# Designing a nanobody against a DUF1318 domain-containing protein

The target, a DUF1318 domain-containing protein from Gammaproteobacteria: MKKFLVSTFIALLTLSSVTISTASHAQQMTLQQAMDQLQQAKANGWVGEQPNGYLGVVEQTATAQQIAERINEARRQEYTRIAEENDIAVADVELLAGKRAIERSASGHFIKVDGQWRKKP

The starting nanobody, numbered sequentially: QVQLVESGGGLVQAGGSLRLSCAASGSITSTSLLGWYRQAPGKQREVVATSVSVDSTSYADSVKGRFTISRDNDKNTVDLQMNNLKPEDTADYYCRALELLPGGTFKGYWGQGTQVTVSS

Predicted complex (target, then binder):
């Protein structure tokens, strides 16, 4: 029952979805498209996890930027919701999520340590 | 299953000090946000202090400079050192852990509380 209640997004650390208007432009990546590409983007070294709870762009390409932007927009919304529900600062949620995302990153994926990108051992 | 057990509450004179301690079962402290909350009679529960890591802490304005939160990930504890206590600090004090589970769900745990009474 409980894990089942991951409604919109908690899975932005692993998996998520958000309903978004698609009225704008075909060239903008949807959240679902970004989520579908995330594991490959990490494996390719295009993006990585940061202590602040948000993906960073390691290799500057338009695709890497779009993946990070879409995921990070959804993460920010989710962190805010969690902070309000738990009566804590959003920065505390972000730091907790970043710590967990780095801990759960696969070997060889980039993580940011002391301001520098490093491949996780 | 995670359990949080507070200790250290009691009666103290204004200006005095108390140290609250919270023991957590399991290895939760290294991966969780830990905090102390309090609830005075007839009031809503409020945050007192939180710790995301040993070096990352936050405090309510009313306790800054008087209270210090600290965590010991090896002992799986989080403590609240309360100095220069005032009658308005009288409340039930609760330990809380907030854990981010696999799959992205946050799960919160509360202790049963320990009462602090500050007399004038």
């Amino acid at each position: 029952m409980k894990k089942f209640l991951v409604s919109t997004f908690i899975a932005l650390l692993t998996l998520s979805s958000v309903t978004i208007s698609t009225a704008s432009h075909a060239q903008q990546m949807t959240l679902q498209q970004a989520m579908d590409q995330l594991q490959q983007a990490k494996a390719n070294g295009w993006v990585g996890e940061q202590p602040n709870g948000y993906l960073g762009v390691v290799e500057q390409t338009a695709t890497a930027q779009q993946i990070a932007e879409r995921i990070n927009e959804a993460r920010r919304q989710e962190y805010t919701r969690i902070a309000e529900e738990n009566d804590i600062a959003v920065a505390d949620v972000e730091l907790l999520a970043g710590k967990r995302a780095i801990e759960r990153s696969a070997s060889g994926h980039f993580i940011k340590v002391d301001g520098q990108w490093r491949k996780k051992p | 299953q995670v359990q949080l057990v507070e200790s250290g509450g009691g009666l103290v004179q204004a200006g005095g000090s108390l140290r609250l301690s919270c023991a957590a079962s399991g290895s939760i402290t290294s991966t969780s946000l830990l905090g102390w909350y309090r609830q005075a009679p007839g009031k809503q529960r409020e945050v007192v202090a939180t710790s995301v890591s040993v070096d990352s802490t936050s405090y309510a304005d009313s306790v800054k400079g008087r209270f210090t939160i600290s965590r010991d990930n090896d002992k799986n504890t989080v403590d609240l050192q309360m100095n220069n206590l005032k009658p308005e600090d009288t409340a039930d004090y609760y330990c809380r852990a907030l854990e981010l589970l696999p799959g992205g769900t946050f799960k919160g745990y509360w202790g049963q509380g320990t009462q602090v009474t500050v007399s004038s």

All structures and binding effects here are computed predictions, not experimental measurements.

## Round 1

Problem: The binder's Thr31, in CDR1, rests against target Arg100. What does Thr31→Asn do?

Solution: It is expected to help, and becomes the running best. Asn31 keeps that contact and adds a hydrogen bond to the arginine, probably because its amide is a good acceptor.

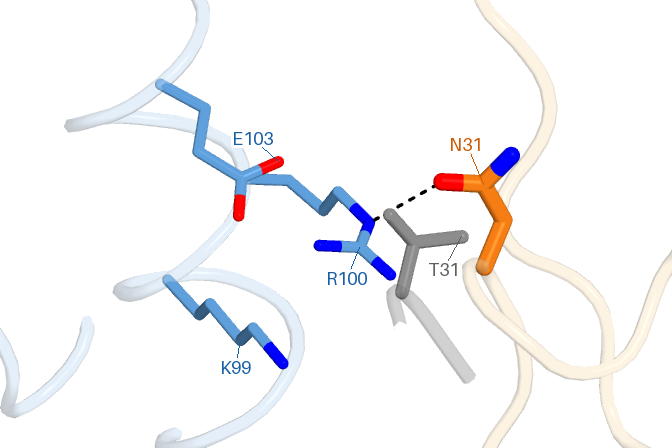
Thr31→Asn near target Lys99, Arg100 and Glu103, with the old side chain gray, the new orange and target residues blue. These views use one predicted model apiece and draw its polar contacts as dashes; the text counts only contacts that most of the models share.

## Round 2

Problem: Binder Asn31 bonds to target Arg100, and the backbone of CDR3's Leu101 to target Arg104. How does Asn31→Leu + Leu101→Ile fare?

Solution: The pair is expected to hurt and is dropped. No reliable pose emerges. Leucine cannot make the amide's bond, though either substitution could be responsible.

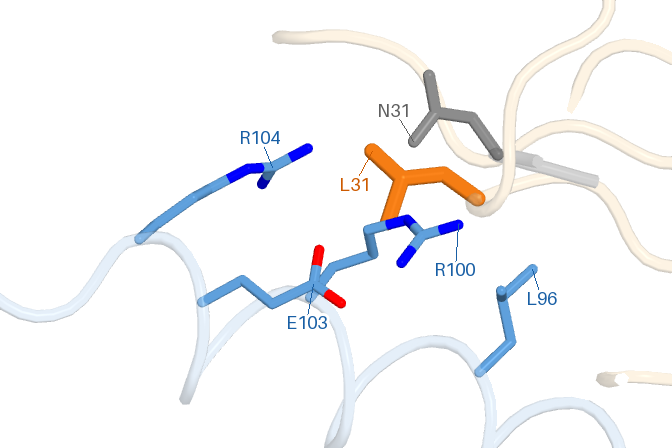
Asn31→Leu, overlaid on the earlier pose near target Arg100 and Glu103.

## Round 3

Problem: The binder's Leu100, in CDR3, lies against target Leu96, Ala97 and Arg100. What follows from Leu100→Gln?

Solution: This variant is far more likely to bind, by the model, and becomes the running best. Gln100 touches Ala97 and bonds through its backbone to target Arg104, while binder Phe106 gains target Tyr79 and Leu96. The loop may settle differently, since the glutamine side chain explains little.

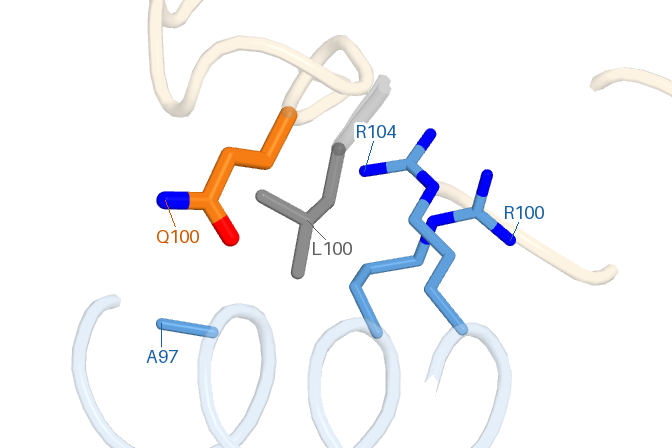
Leu100→Gln near target Ala97, Arg100 and Arg104.

## Round 4

Problem: Binder Gly104, in CDR3, makes no lasting contact. What about Gly104→Phe?

Solution: A weaker binder is expected, so glycine stays. The ring reaches target Arg75, Tyr79, Ala97 and Ala101, so added contact alone is not enough. The loop may need glycine's flexibility.

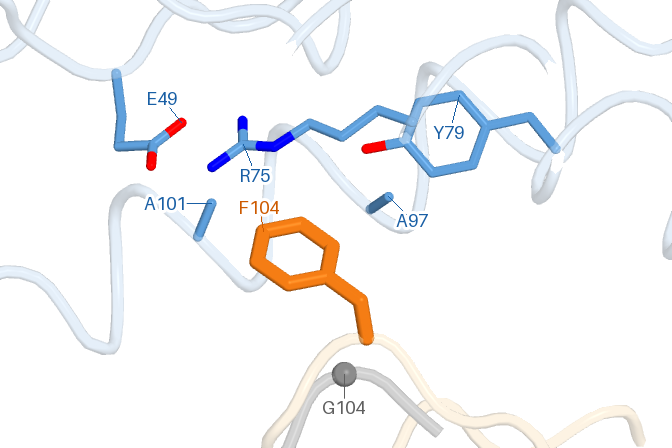
Gly104→Phe near target Arg75, Tyr79, Ala97 and Ala101.

## Round 5

Problem: In CDR3, Gln100 contacts target Ala97 and Arg104, while Phe106 sits against target Tyr79, Ile82, Val93 and Leu96. What does Gln100→Leu + Phe106→Gln do?

Solution: The result is expected to be a stronger binder and becomes the running best. Leu100 covers target Ile82, Leu96 and Ala97, while Gln106 touches Ile82 and hydrogen-bonds to target Glu85 and Asn86. Binder Val47 and Ser58 gain bonds to target Asp87 and Asp92, respectively.

Only Phe106→Gln separates this design from round 1's, so it accounts for the gain over that design. Glutamine probably satisfies the polar edge of the hydrophobic patch that leucine covers.

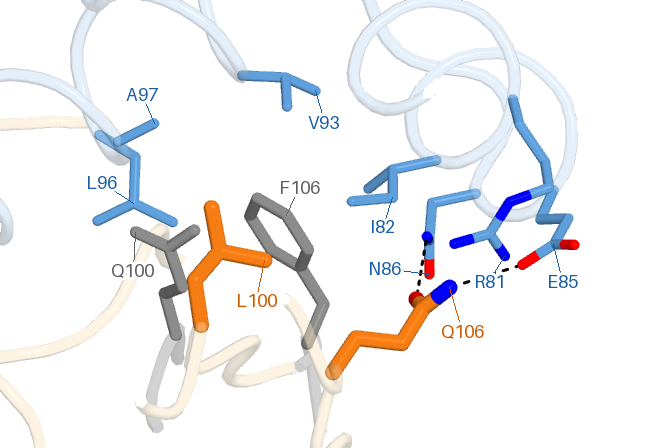
Gln100→Leu + Phe106→Gln near target Ile82, Glu85, Asn86 and Leu96.

## Round 6

Problem: Binder Pro102, in CDR3, leans on target Arg104. Does Pro102→Arg change anything?

Solution: Predicted binding is about the same, and proline stays. The new arginine keeps the contact but brings two positive charges together, perhaps offsetting any benefit.

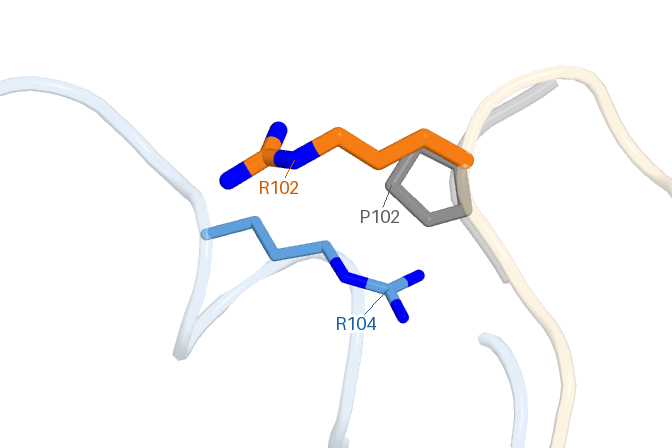
Pro102→Arg beside target Arg104.

## Round 7

Problem: The binder's Ser58, in CDR2, hydrogen-bonds to target Asp92. What comes of Ser58→Asn?

Solution: Little change is expected, and serine is kept. Asn58 only grazes target Ala89 and Asp92, suggesting that this bond is dispensable.

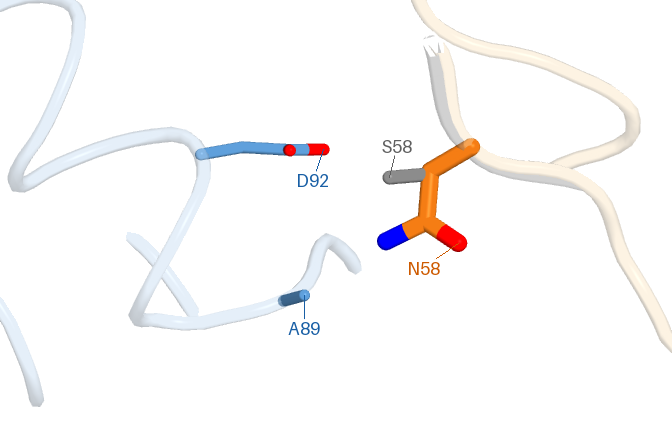
Ser58→Asn near target Ala89 and Asp92.

## Round 8

Problem: Binder Arg96, in CDR3, hydrogen-bonds to target Asn86. How does Arg96→Tyr fare?

Solution: It is expected to hurt, so arginine remains. Tyrosine finds no stable contact, the nanobody shifts, and its Asn31 loses target Arg100. The bond to Asn86 probably helps hold the orientation.

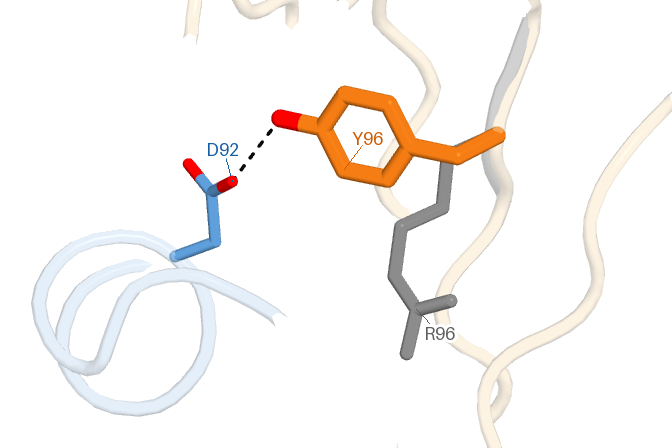
Arg96→Tyr near target Asp92.

## Round 9

Problem: Binder Leu101 now just brushes target Arg104. What does Leu101→Asp do?

Solution: By the model, this variant is less likely to bind, and it is set aside. Aspartate only skims target Arg100 and Arg104, forming no salt bridge. These faint contacts do not explain the decline.

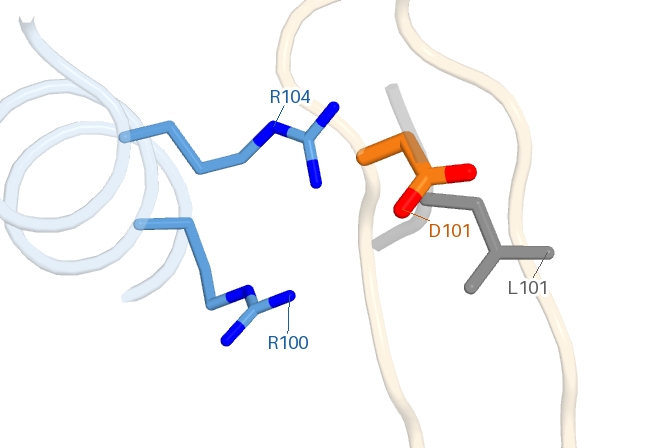
Leu101→Asp near target Arg100 and Arg104.

## Round 10

Problem: CDR2's Val52 nestles against target Asp92, Leu95 and Leu96, and CDR3's Leu100 against target Ile82, Leu96 and Ala97. What about Val52→Tyr + Leu100→Tyr?

Solution: A much weaker binder is expected, and neither substitution is kept. The model cannot place the nanobody with confidence. One or both rings may be too bulky against the helix.

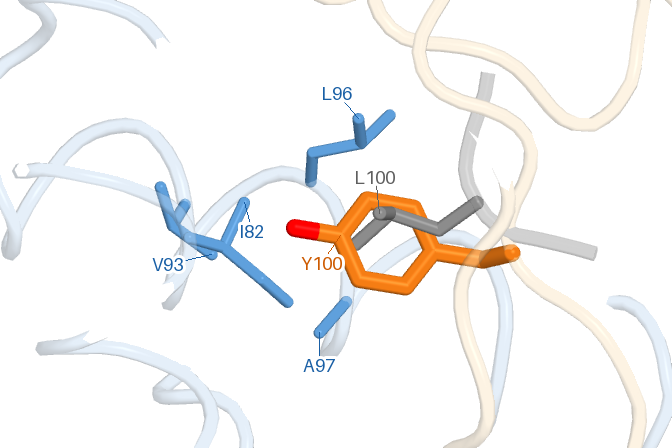
Leu100→Tyr near target Ile82, Val93, Leu96 and Ala97.

## Round 11

Problem: Binder Asn31 bonds to target Arg100, and binder Gln106 to target Glu85 and Asn86. What follows from Asn31→Ile + Gln106→Leu?

Solution: The pair is expected to hurt greatly and is discarded. The pose becomes uncertain. Neither new side chain can hydrogen-bond, but this round cannot apportion the loss.

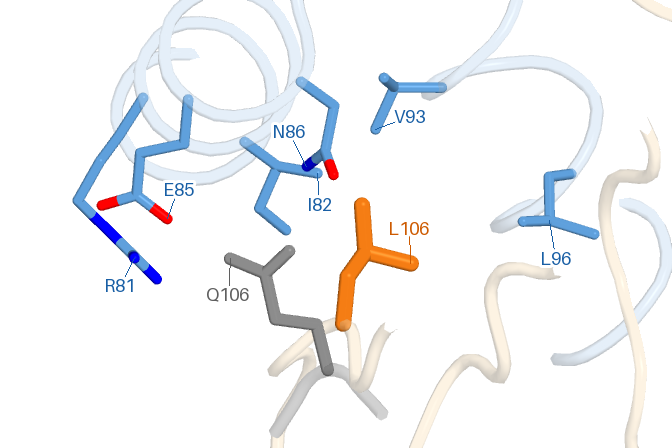
Gln106→Leu, overlaid on the earlier pose near target Ile82, Glu85 and Asn86.

## Round 12

Problem: The backbone of CDR1's Ser30 bonds to target Lys99, and that of binder Leu100 to target Arg104. How does Ser30→Thr + Leu100→Ile fare?

Solution: Binding is far less likely, by the model, so the running best stands. Thr30 keeps its bond. Ile100 touches target Ile82, Val93 and Leu96 but loses Ala97 and Arg104, and binder Asn31 and Val47 lose their bonds. Isoleucine's branching near the backbone may disturb the loop, though threonine could contribute.

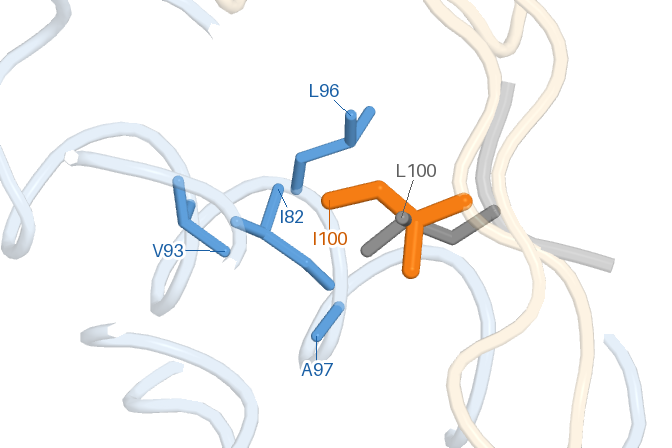
Leu100→Ile near target Ile82, Val93, Leu96 and Ala97.

## Round 13

Problem: Binder Gln106 touches target Ile82 and bonds to Glu85 and Asn86. What does Gln106→Leu do alone?

Solution: It is expected to give a far weaker binder, so glutamine stays. No dependable pose appears, and this substitution could account for round 11 by itself. The missing amide probably matters, although phenylalanine holds a pose without one.

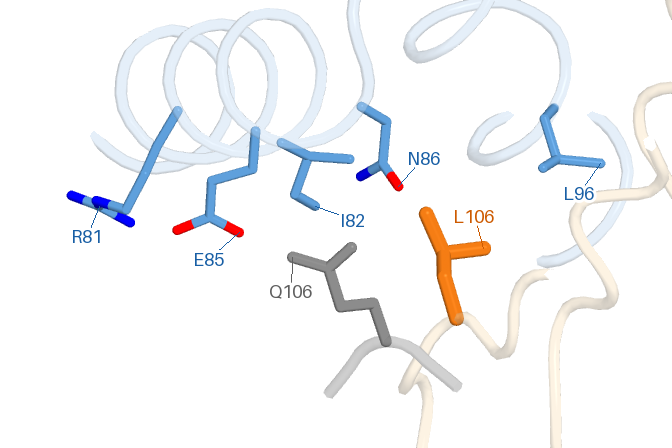
Gln106→Leu near target Ile82, Glu85 and Asn86.

## Round 14

Problem: CDR2's Ser56 grazes target Leu95, and CDR3's Leu98 rests on target Asn86. What comes of Ser56→Arg + Leu98→Phe?

Solution: Together they are expected to hurt badly, and both are dropped. Arg56 remains peripheral, while Phe98 contacts target Ile82, Asn86, Ile88 and Leu96. The nanobody moves and several hydrogen bonds change partners. The ring may push it aside, but neither substitution is tested alone.

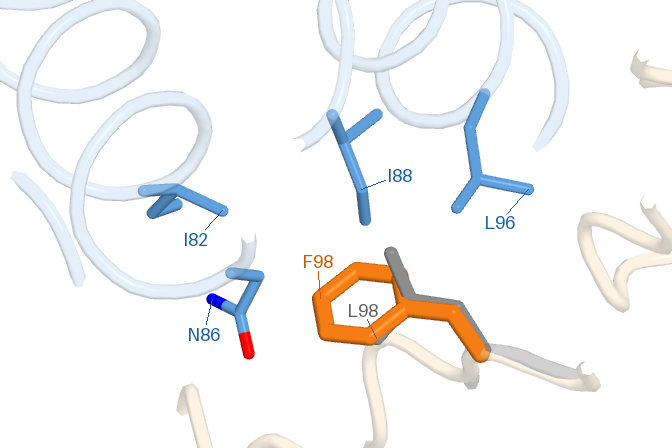
Leu98→Phe near target Ile82, Asn86, Ile88 and Leu96.

## Round 15

Problem: Binder Asn31 touches and hydrogen-bonds to target Arg100. What about Asn31→Val?

Solution: The model makes this variant less likely to bind, and asparagine stays. Valine lies against target Lys99 instead, and binder Leu100 loses its bond to target Arg104. As in round 1, the amide's bond to Arg100 seems valuable.

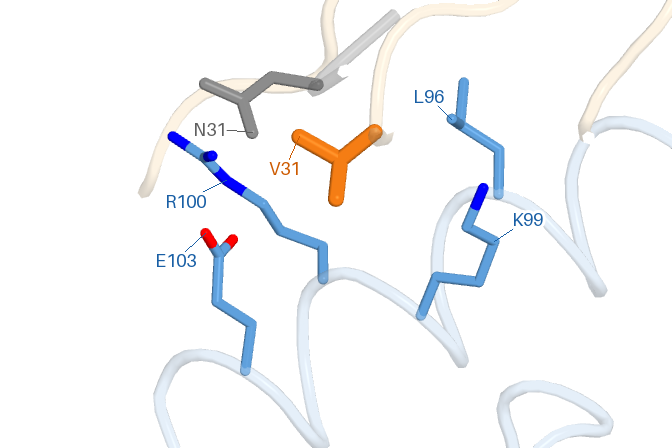
Asn31→Val near target Lys99 and Arg100.

## Round 16

Problem: Binder Gly104 now skims target Glu78, Arg81 and Ile82, and binder Gln106 bonds to target Glu85 and Asn86. What does Gly104→Lys + Gln106→Trp do?

Solution: A much weaker binder is expected, and the pair is rejected. Lys104 approaches the like-charged target Arg75. Trp106 spreads over target Tyr79, Ile82, Val93, Leu96 and Ala97 without glutamine's bonds. Repulsion, lost flexibility and lost bonds could each contribute.

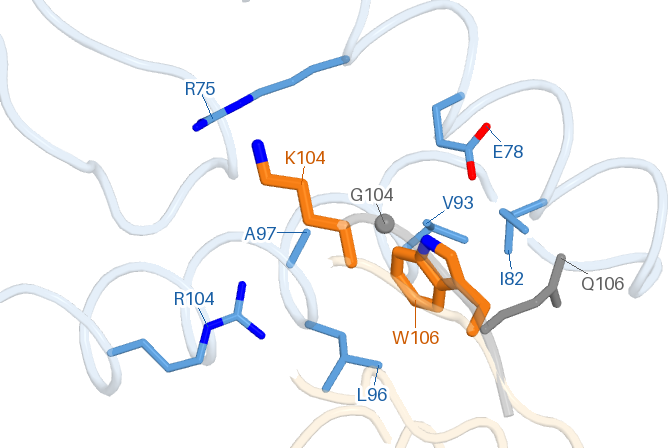
Gly104→Lys + Gln106→Trp near target Arg75, Ile82, Val93 and Leu96.

## The overall best

Round 5's design carries Thr31→Asn + Phe106→Gln. It has a confidently modelled interface and is expected to be a far stronger binder than the start.

Its sequence: QVQLVESGGGLVQAGGSLRLSCAASGSITSNSLLGWYRQAPGKQREVVATSVSVDSTSYADSVKGRFTISRDNDKNTVDLQMNNLKPEDTADYYCRALELLPGGTQKGYWGQGTQVTVSS

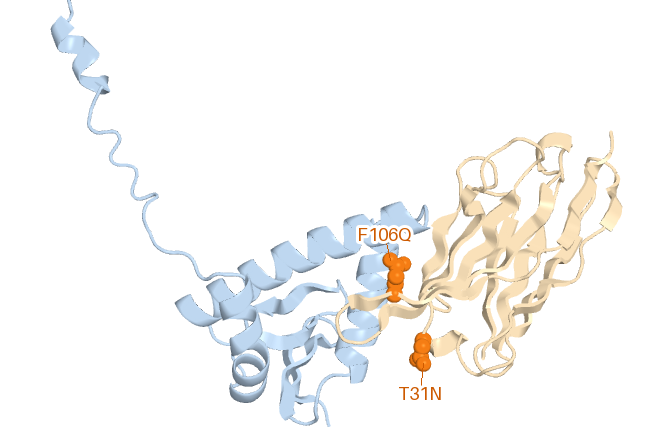
The final complex, with the target pale blue, the binder pale orange and side chains that differ from the start as orange spheres.

## What this target wants

The predictions favor hydrophobic cover bordered by hydrogen bonds. The binder's Val52 and Leu100 cover the helical surface around target Leu96, though glutamine also serves at 100 alongside Phe106. The best-supported polar choices are binder Asn31 for target Arg100, Gln106 for target Glu85 and Asn86, and Arg96 for target Asn86. Binder Tyr37, Val47 and Thr50 add bonds to target Asn86, Asp87 and Asp92, respectively, but are never varied.

Binder positions 58 and 102 tolerate the substitutions tried. The predictions favor keeping Gly104 and avoiding valine at 31, tyrosine at 96, aspartate at 101 and leucine at 106. Aromatic substitutions at 52, 98 and 100, and isoleucine at 100, also look unfavorable, although they are tested only in pairs.